Mutating a minibinder against a ribosome hibernation promoting factor

The target is the ribosome hibernation promoting factor from Desulfovibrionaceae, or possibly one domain of it. All structures and outcomes here are model predictions, untested by experiment.

Target sequence: MNIAFTFKNFEASDHLKKYARRRMEKMGRFFGKASGLEVGVVLTVDKFRHRCEVTIAGEGLHLSASEQSSDMYAAIDLVVDKVEAQIKKHVSRVKEQRRQARNANVDVFTYNLEADPDEEPTVVGTERFAPKPLHLDEALMQLESIGSEFLVFINAETDRVNVVYRRRIGGYAVIDPVL

Starting design: PTRADRLVDRAEQGVLDIADLVHELVDTGIFSKENQERLKQLAYGLLGAMENLAKIHKEEKAKQ

Structure prediction before any mutation:
């Protein structure tokens, strides 16, 4: 992980630089492969406003966050918390996409809608099929033709599993899990 | 480096380690939001005190 600092409108103490570096390095542990990351940190002081802006790029990742506070250590912490939340969300999406990509067959789960409303939902059946490659416009046409609520397909332009569905409020939406 | 230099470095490292531990305590999730903020404010106060210590040390070195 390569960390570059920029200080605007103030002279940063060595202590502040060390604190910021430690916080950024600990944040990097959520990536698993932090060695290929470029981290830009901009610290700015304007009267009582202390701003920390962080940009992270590399390893298929691009994140940015900005926070400000009356205390620079607090601004750094707020940015780190924000970036960590974004990292955790990104990692969860990547893991789910890799599992879905490896299993091109998609199971369809059926809930028992005839059950007592107070009963916990259960899976009453499993359907297995191999999704086929389609362009998005083809998938929309097939969804209309079949009359289903949704269609699971392999997006021919990305080779990722997508789901297209009819929105209750009108129109269509695409779920595109990204690795 | 002088003995004073090494002691100031040790103090700085200790303060940074305490700040790390405060973050770990907050991350356990057992503290209320109010008390999480109180813990963070204690850490920020300690970090500020360390900055003053480092400033005093730097001023004394500049006289030599």
């Amino acid at each position: 992980m390569n960390i570059a600092f920029t200080f605007k409108n103030f002279e940063a103490s060595d202590h502040l630089k060390k604190y910021a570096r430690r916080r950024m390095e600990k944040m990097g542990r959520f990536f698993g492969k932090a060695s290929g990351l470029e981290v830009g940190v901009v610290l700015t002081v304007d009267k009582f406003r202390h701003r920390c802006e962080v940009t992270i790029a590399g390893e298929g990742l691009h994140l940015s966050a900005s926070e400000q506070s009356s205390d620079m250590y607090a601004a750094i912490d707020l940015v780190v918390d924000k970036v960590e939340a974004q990292i955790k969300k990104h990692v969860s999406r990547v893991k789910e996409q890799r599992r879905q990509a490896r299993n091109a067959n998609v199971d369809v789960f059926t809930y028992n809608l005839e059950a007592d409303p107070d009963e916990e939902p259960t899976v009453v059946g499993t359907e297995r099929f191999a999704p086929k490659p389609l362009h998005l416009d083809e998938a929309l046409m097939q969804l209309e033709s079949i009359g289903s609520e949704f269609l699971v397909f392999i997006n021919a332009e990305t080779d990722r599993v997508n789901v297209v569905y009819r929105r209750r409020i009108g129109g269509y939406a695409v779920i595109d899990p990204v690795l | 480096p002088t003995r004073a230099d090494r002691l100031v470095d040790r103090a700085e490292q200790g303060v940074l380690d305490i700040a790390d531990l405060v973050h770990e305590l907050v991350d356990t999730g057992i503290f209320s939001k109010e008390n999480q903020e109180r813990l963070k404010q204690l850490a920020y106060g300690l970090l500020g005190a360390m900055e003053n210590l480092a400033k005093i040390h730097k001023e004394e070195k500049a006289k030599q």

The 64-residue binder lays two helices against a mostly helical face of the target. On the first, binder L16 rests against target H15, K18, Y19 and R22. Binder E12 hydrogen bonds to target H15 and pairs with K18, binder D17 and D20 form salt bridges with target R22, and binder H23 hydrogen bonds to target Y19 and D77.

On the second helix, binder K40 pairs with target D81, and binder Y44 lies over target Y73, A74 and D77. Binder L47 sits against target H15, Y19 and Y73, binder M50 touches target H15, and binder E51 hydrogen bonds to target S13 and Y73. Each mutant is made from the running best, initially this design, and compared with it.

E51R underperforms in silico. The binder's glutamate hydrogen bonds to target S13 and Y73 and rests against H15 and Y73, whereas the arginine mutant cannot be placed reliably. A longer, positive side chain is probably a poor substitute for a carboxylate that can accept bonds from both hydroxyls.

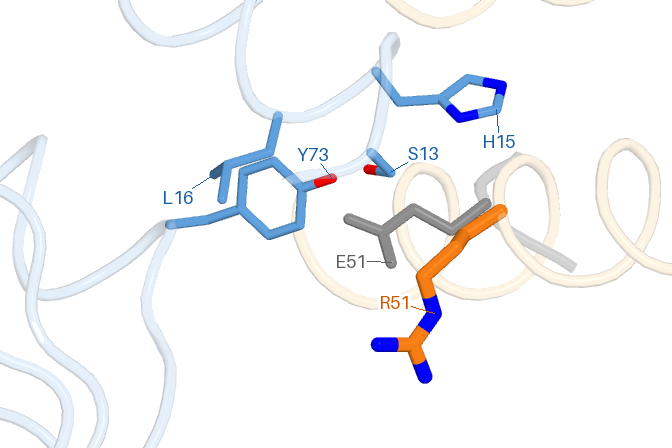
E51R near target S13, H15 and Y73, with the old side chain gray, the new one orange and target residues blue. The close-ups each come from a single predicted structure, whose polar contacts are dashed; the description keeps to bonds found in a majority of the models.

Q13E/L16F is superior by the score and becomes the running best. Binder F16 meets the same target residues as the leucine, H15, K18, Y19 and R22, and its broad ring may cover them better. Binder Q13 only grazes target R22, and E13 has no persistent contact in this model. The backbone of binder L47 gains a hydrogen bond to target H15, while the packing of binder E12 and E51 shifts. Neither mutation can be credited alone.

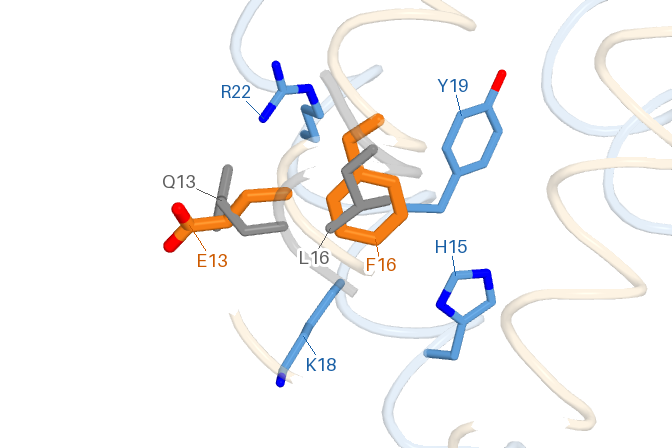
Q13E/L16F with target H15, K18, Y19 and R22.

E51F is predicted to be severely damaging. Phenylalanine cannot make the glutamate's hydrogen bonds to target S13 and Y73, and no dependable binding arrangement emerges. Hydrophobic bulk apparently cannot replace those polar contacts.

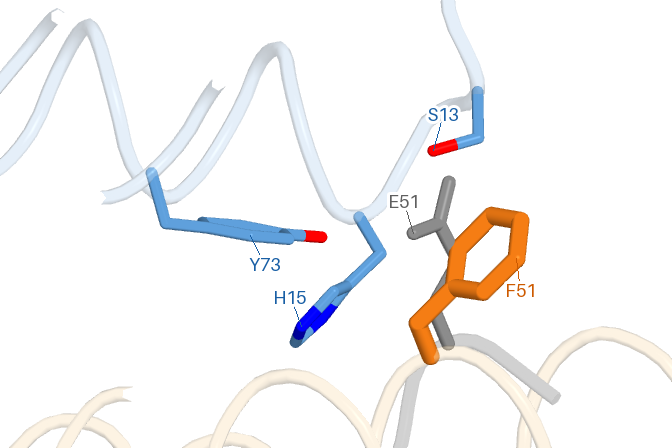
E51F with target S13, H15 and Y73.

With E51H, the design is far inferior by the score. The histidine keeps the hydrogen bond to target S13 and still touches H15, but loses the bond to Y73, and binder E12 stops packing against target H15. This suggests that the site needs both hydrogen bonds, the negative charge, or the two together.

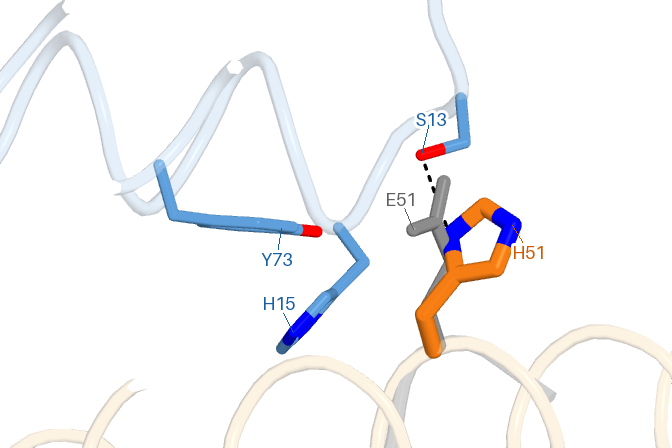
E51H with target S13, H15 and Y73.

A43V/A54K outperforms the running best in silico, and both mutations are carried forward. Neither alanine has a lasting target contact, nor does binder V43. Binder K54, however, reaches target D14 for a salt bridge and leans on H15. It also comes near the like-charged target K18, as binder E12 now does to target D14. The new salt bridge is a plausible source of the gain, although an effect of valine within the binder cannot be excluded.

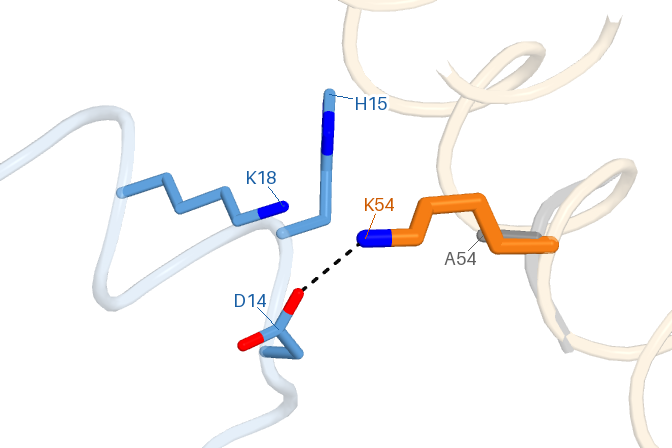
A54K with target D14, H15 and K18.

L47Y/E51N underperforms by a wide margin in silico. Binder L47 sits against target Y19 and Y73, with its backbone bonded to H15, and binder E51 bridges target S13 and Y73. The mutant's position on the target is uncertain. Tyrosine may crowd the target's rings, and the shorter, neutral asparagine may fail to reach both hydroxyls, but the two effects cannot be separated.

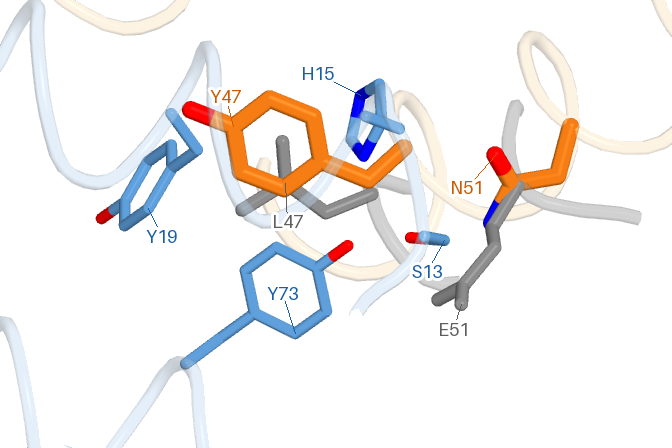
L47Y/E51N with target S13, H15, Y19 and Y73.

Y44W is predicted to be advantageous and joins the running best. Like the tyrosine, the binder's tryptophan lies over target Y73, A74 and D77 and hydrogen bonds to D77. The partners are unchanged, so they do not explain the gain by themselves. The larger indole may cover the patch more fully while still supplying a hydrogen bond donor.

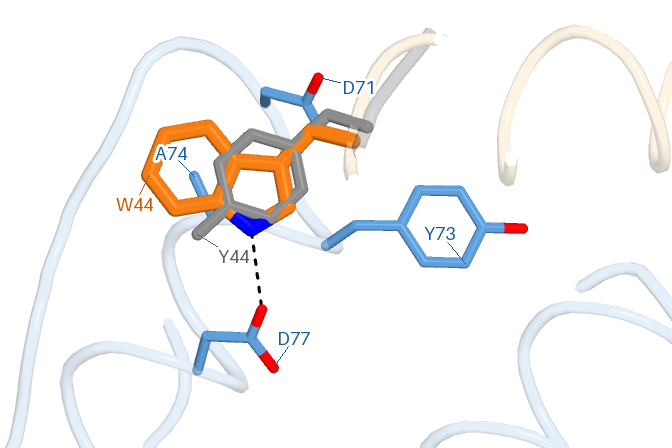
Y44W with target D71, Y73, A74 and D77.

T2D leaves the score about level and is not kept. This loop position near the binder's N terminus has no regular contact with the target as either residue.

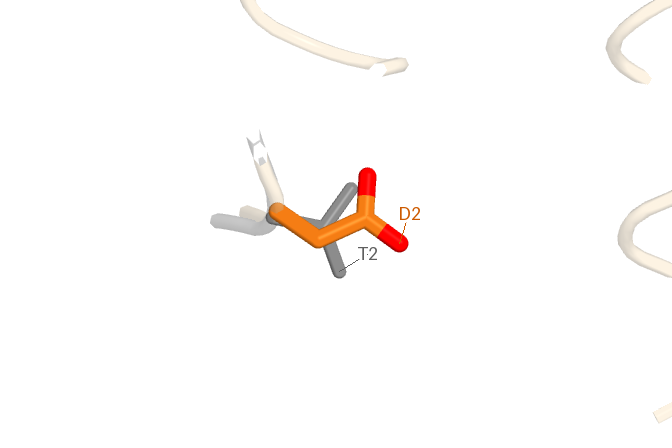
T2D, with no target residue close enough to draw.

For F16Y/E51N, the prediction is heavy damage. Binder F16 covers target H15, K18, Y19 and R22, and binder E51 bonds to target S13 and Y73, but the mutant yields no trustworthy complex. E51N also appears in the poorly faring L47Y/E51N, which makes it a suspect, though the extra hydroxyl at binder position 16 may contribute.

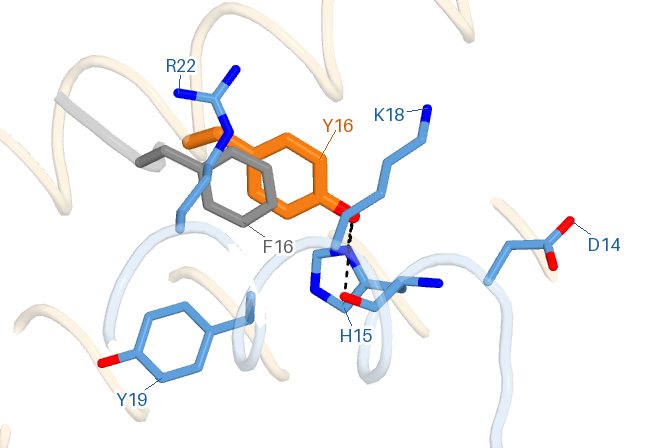
F16Y with target D14, H15, K18, Y19 and R22.

E13F/K54F is inferior by the score. In the running best, binder E13 now forms a salt bridge with target R22, which phenylalanine only brushes. Binder F54 keeps the lysine's contact with target H15 but not its salt bridge to D14, and binder E51 loses packing against target S13 and H15. Giving up both charge pairs probably outweighs the relief of like-charge contacts near target D14 and K18.

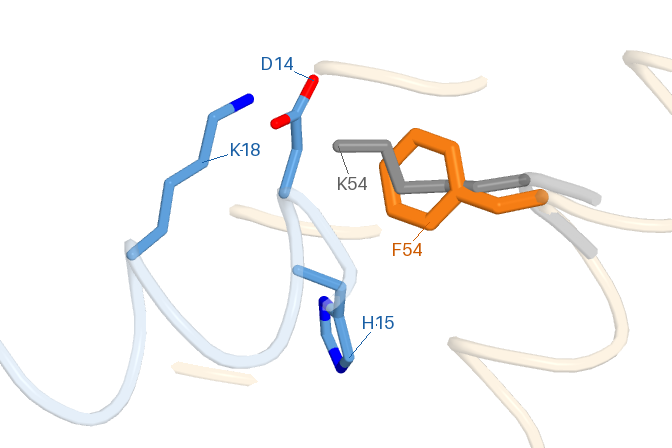
K54F with target D14, H15 and K18.

In silico, D20N/K54Y underperforms. Binder D20 pairs with both target R22 and K26, whereas asparagine only touches and hydrogen bonds to K26. Binder Y54 rests on target H15 without the salt bridge to D14. Both mutants with a ring at position 54 are consistent with a preference for lysine, but each also removes an acid elsewhere.

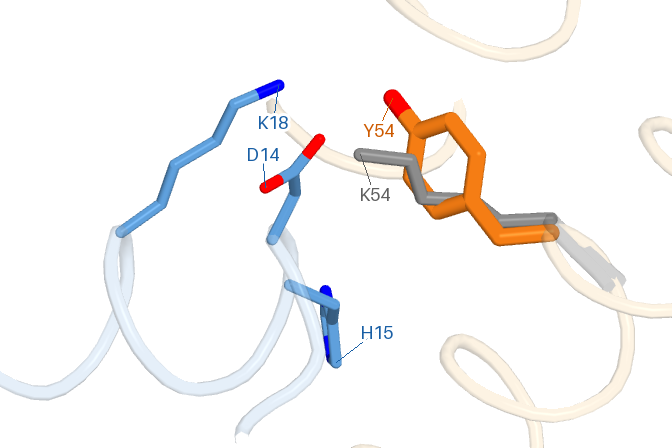
K54Y with target D14, H15 and K18.

E37K is predicted to be tolerated, with no real gain, so the running best stands. Neither side chain engages the target consistently from this spot on the binder's second helix, which may be why reversing the charge matters so little.

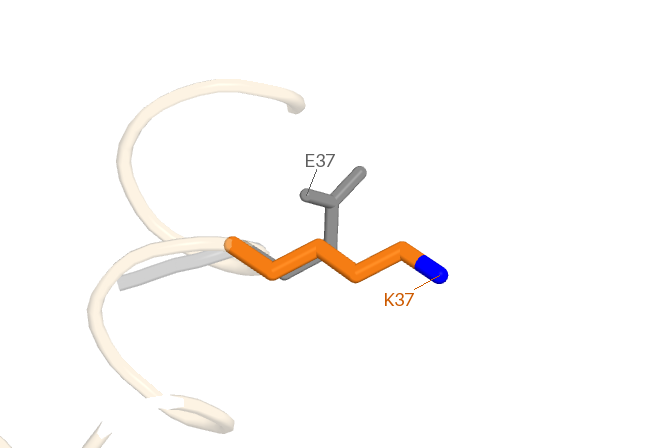
E37K, with no target residue near enough to show.

D27E performs about the same in silico and is set aside. The aspartate on the binder's first helix has no stable target contact. The longer glutamate approaches the like-charged target E84, at no evident cost.

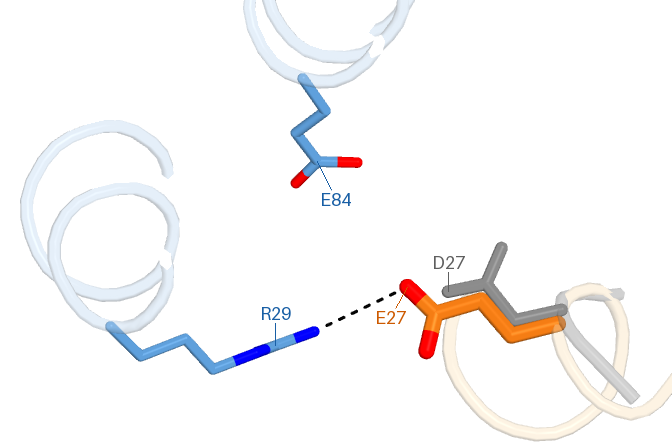
D27E with target R29 and E84.

By the score, E12I is greatly inferior. Isoleucine still touches target H15 but gives up the glutamate's hydrogen bond to it and the salt bridge to K18. The wider interface shifts too. Binder E13 picks up target K18 and binder W44 trades target Y73 for L78, while binder D20 loses its salt bridge to target K26 and binder L47 its backbone bond to target H15. The polar contacts of E12 seem to hold the binder in register, despite the nearby negative charge of target D14.

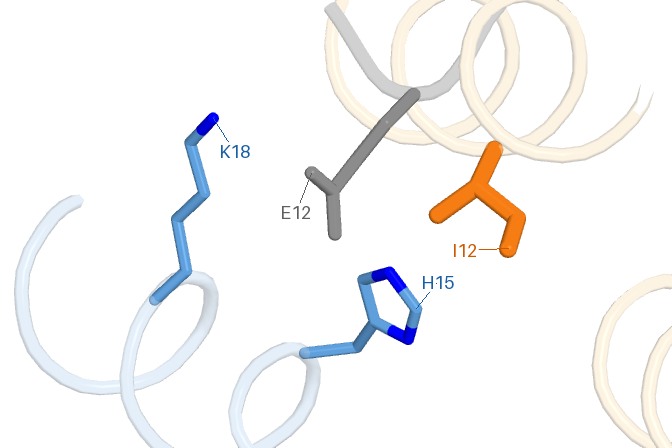
E12I with target H15 and K18.

E13Q/H23E is predicted to be highly damaging. Binder E13 pairs with target R22, and binder H23 hydrogen bonds to target Y19 and rests against R23. The mutant has no well-defined placement. Glutamine is present at position 13 in the starting design, so suspicion falls more on H23E, which could put an acid near target D77, but that mutation is not isolated.

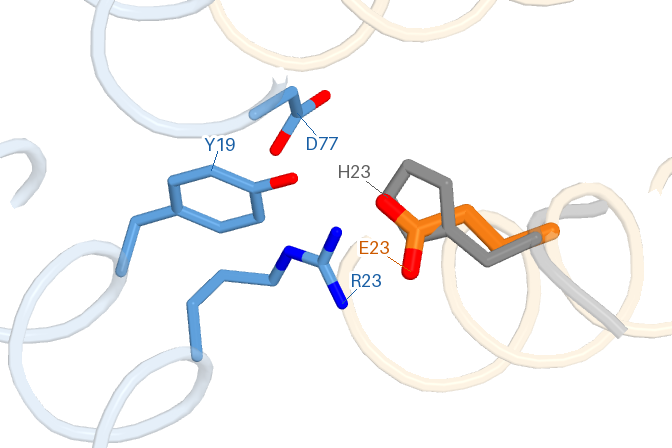
H23E, laid onto the earlier design's pose, with target Y19, R23 and D77.

F16H/D17E falls far short of the running best in silico. Binder F16 lies across target H15, K18, Y19 and R22, and binder D17 pairs with target R22. The mutant cannot be docked with confidence. A smaller, polar ring may cover this patch poorly, or the longer acid may disturb the salt bridge.

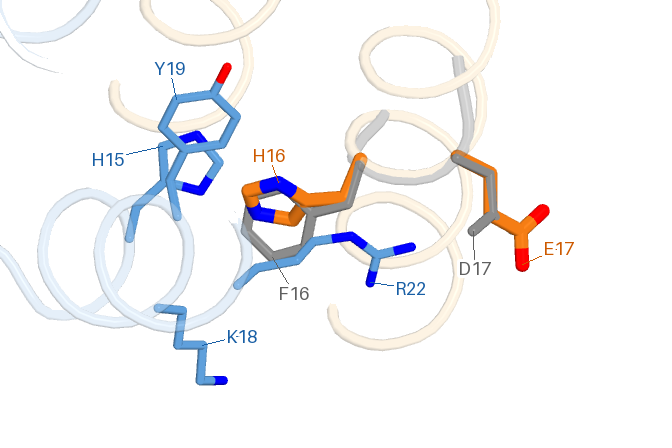
F16H/D17E, laid onto the earlier design's pose, with target H15, K18, Y19 and R22.

F16R/M50F is much inferior by the score. The packing of binder F16 and the contact of binder M50 with target H15 give way to an unresolved arrangement. Arginine would bring positive charge close to target K18 and R22, and a rigid ring at binder position 50 might crowd target H15. Either could be responsible.

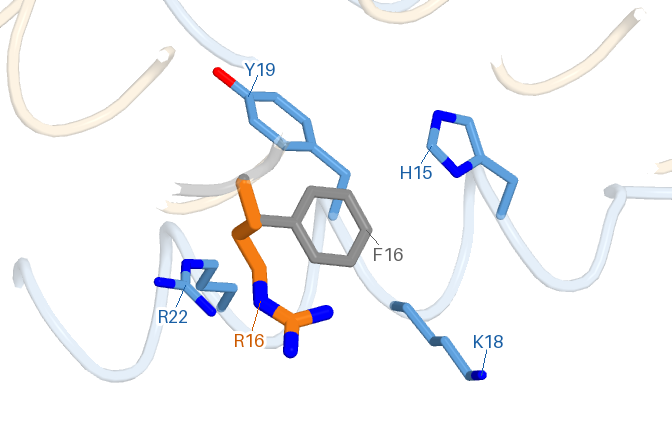
F16R, laid onto the earlier design's pose, with target H15, K18, Y19 and R22.

The best design overall is Q13E/L16F/A43V/Y44W/A54K. It is far superior to the start by the score, and its interface is predicted with confidence.

Final design: PTRADRLVDRAEEGVFDIADLVHELVDTGIFSKENQERLKQLVWGLLGAMENLKKIHKEEKAKQ

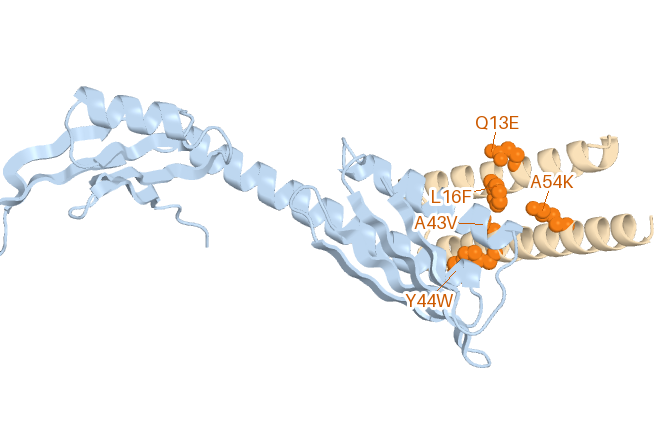
The whole final complex, with the target pale blue, the binder pale orange and side chains that differ from the start as orange spheres.

The predictions favor a nonpolar center bordered by matched charges. At the center, they favor binder F16 over target H15, K18, Y19 and R22, and binder W44 over target Y73, A74 and D77, with binder L47 and M50 retained alongside. Tryptophan at 44 is the only gain traced to a single mutation.

Around this center, the clearest predicted needs are glutamate at binder 51, for target S13 and Y73, and glutamate at binder 12, for target H15 and K18. With less direct evidence, the models favor acids at binder 13, 17 and 20 facing target R22 and K26, histidine at binder 23 bonded to target Y19, and lysine at binder 54 facing target D14. Binder K40 pairs with target D81 but is untested, while binder positions 2, 27 and 37 tolerate the changes tried. The predictions argue against replacing E12 or E51, trading salt bridges for aromatic bulk and, more tentatively, putting polar or positive side chains at binder position 16.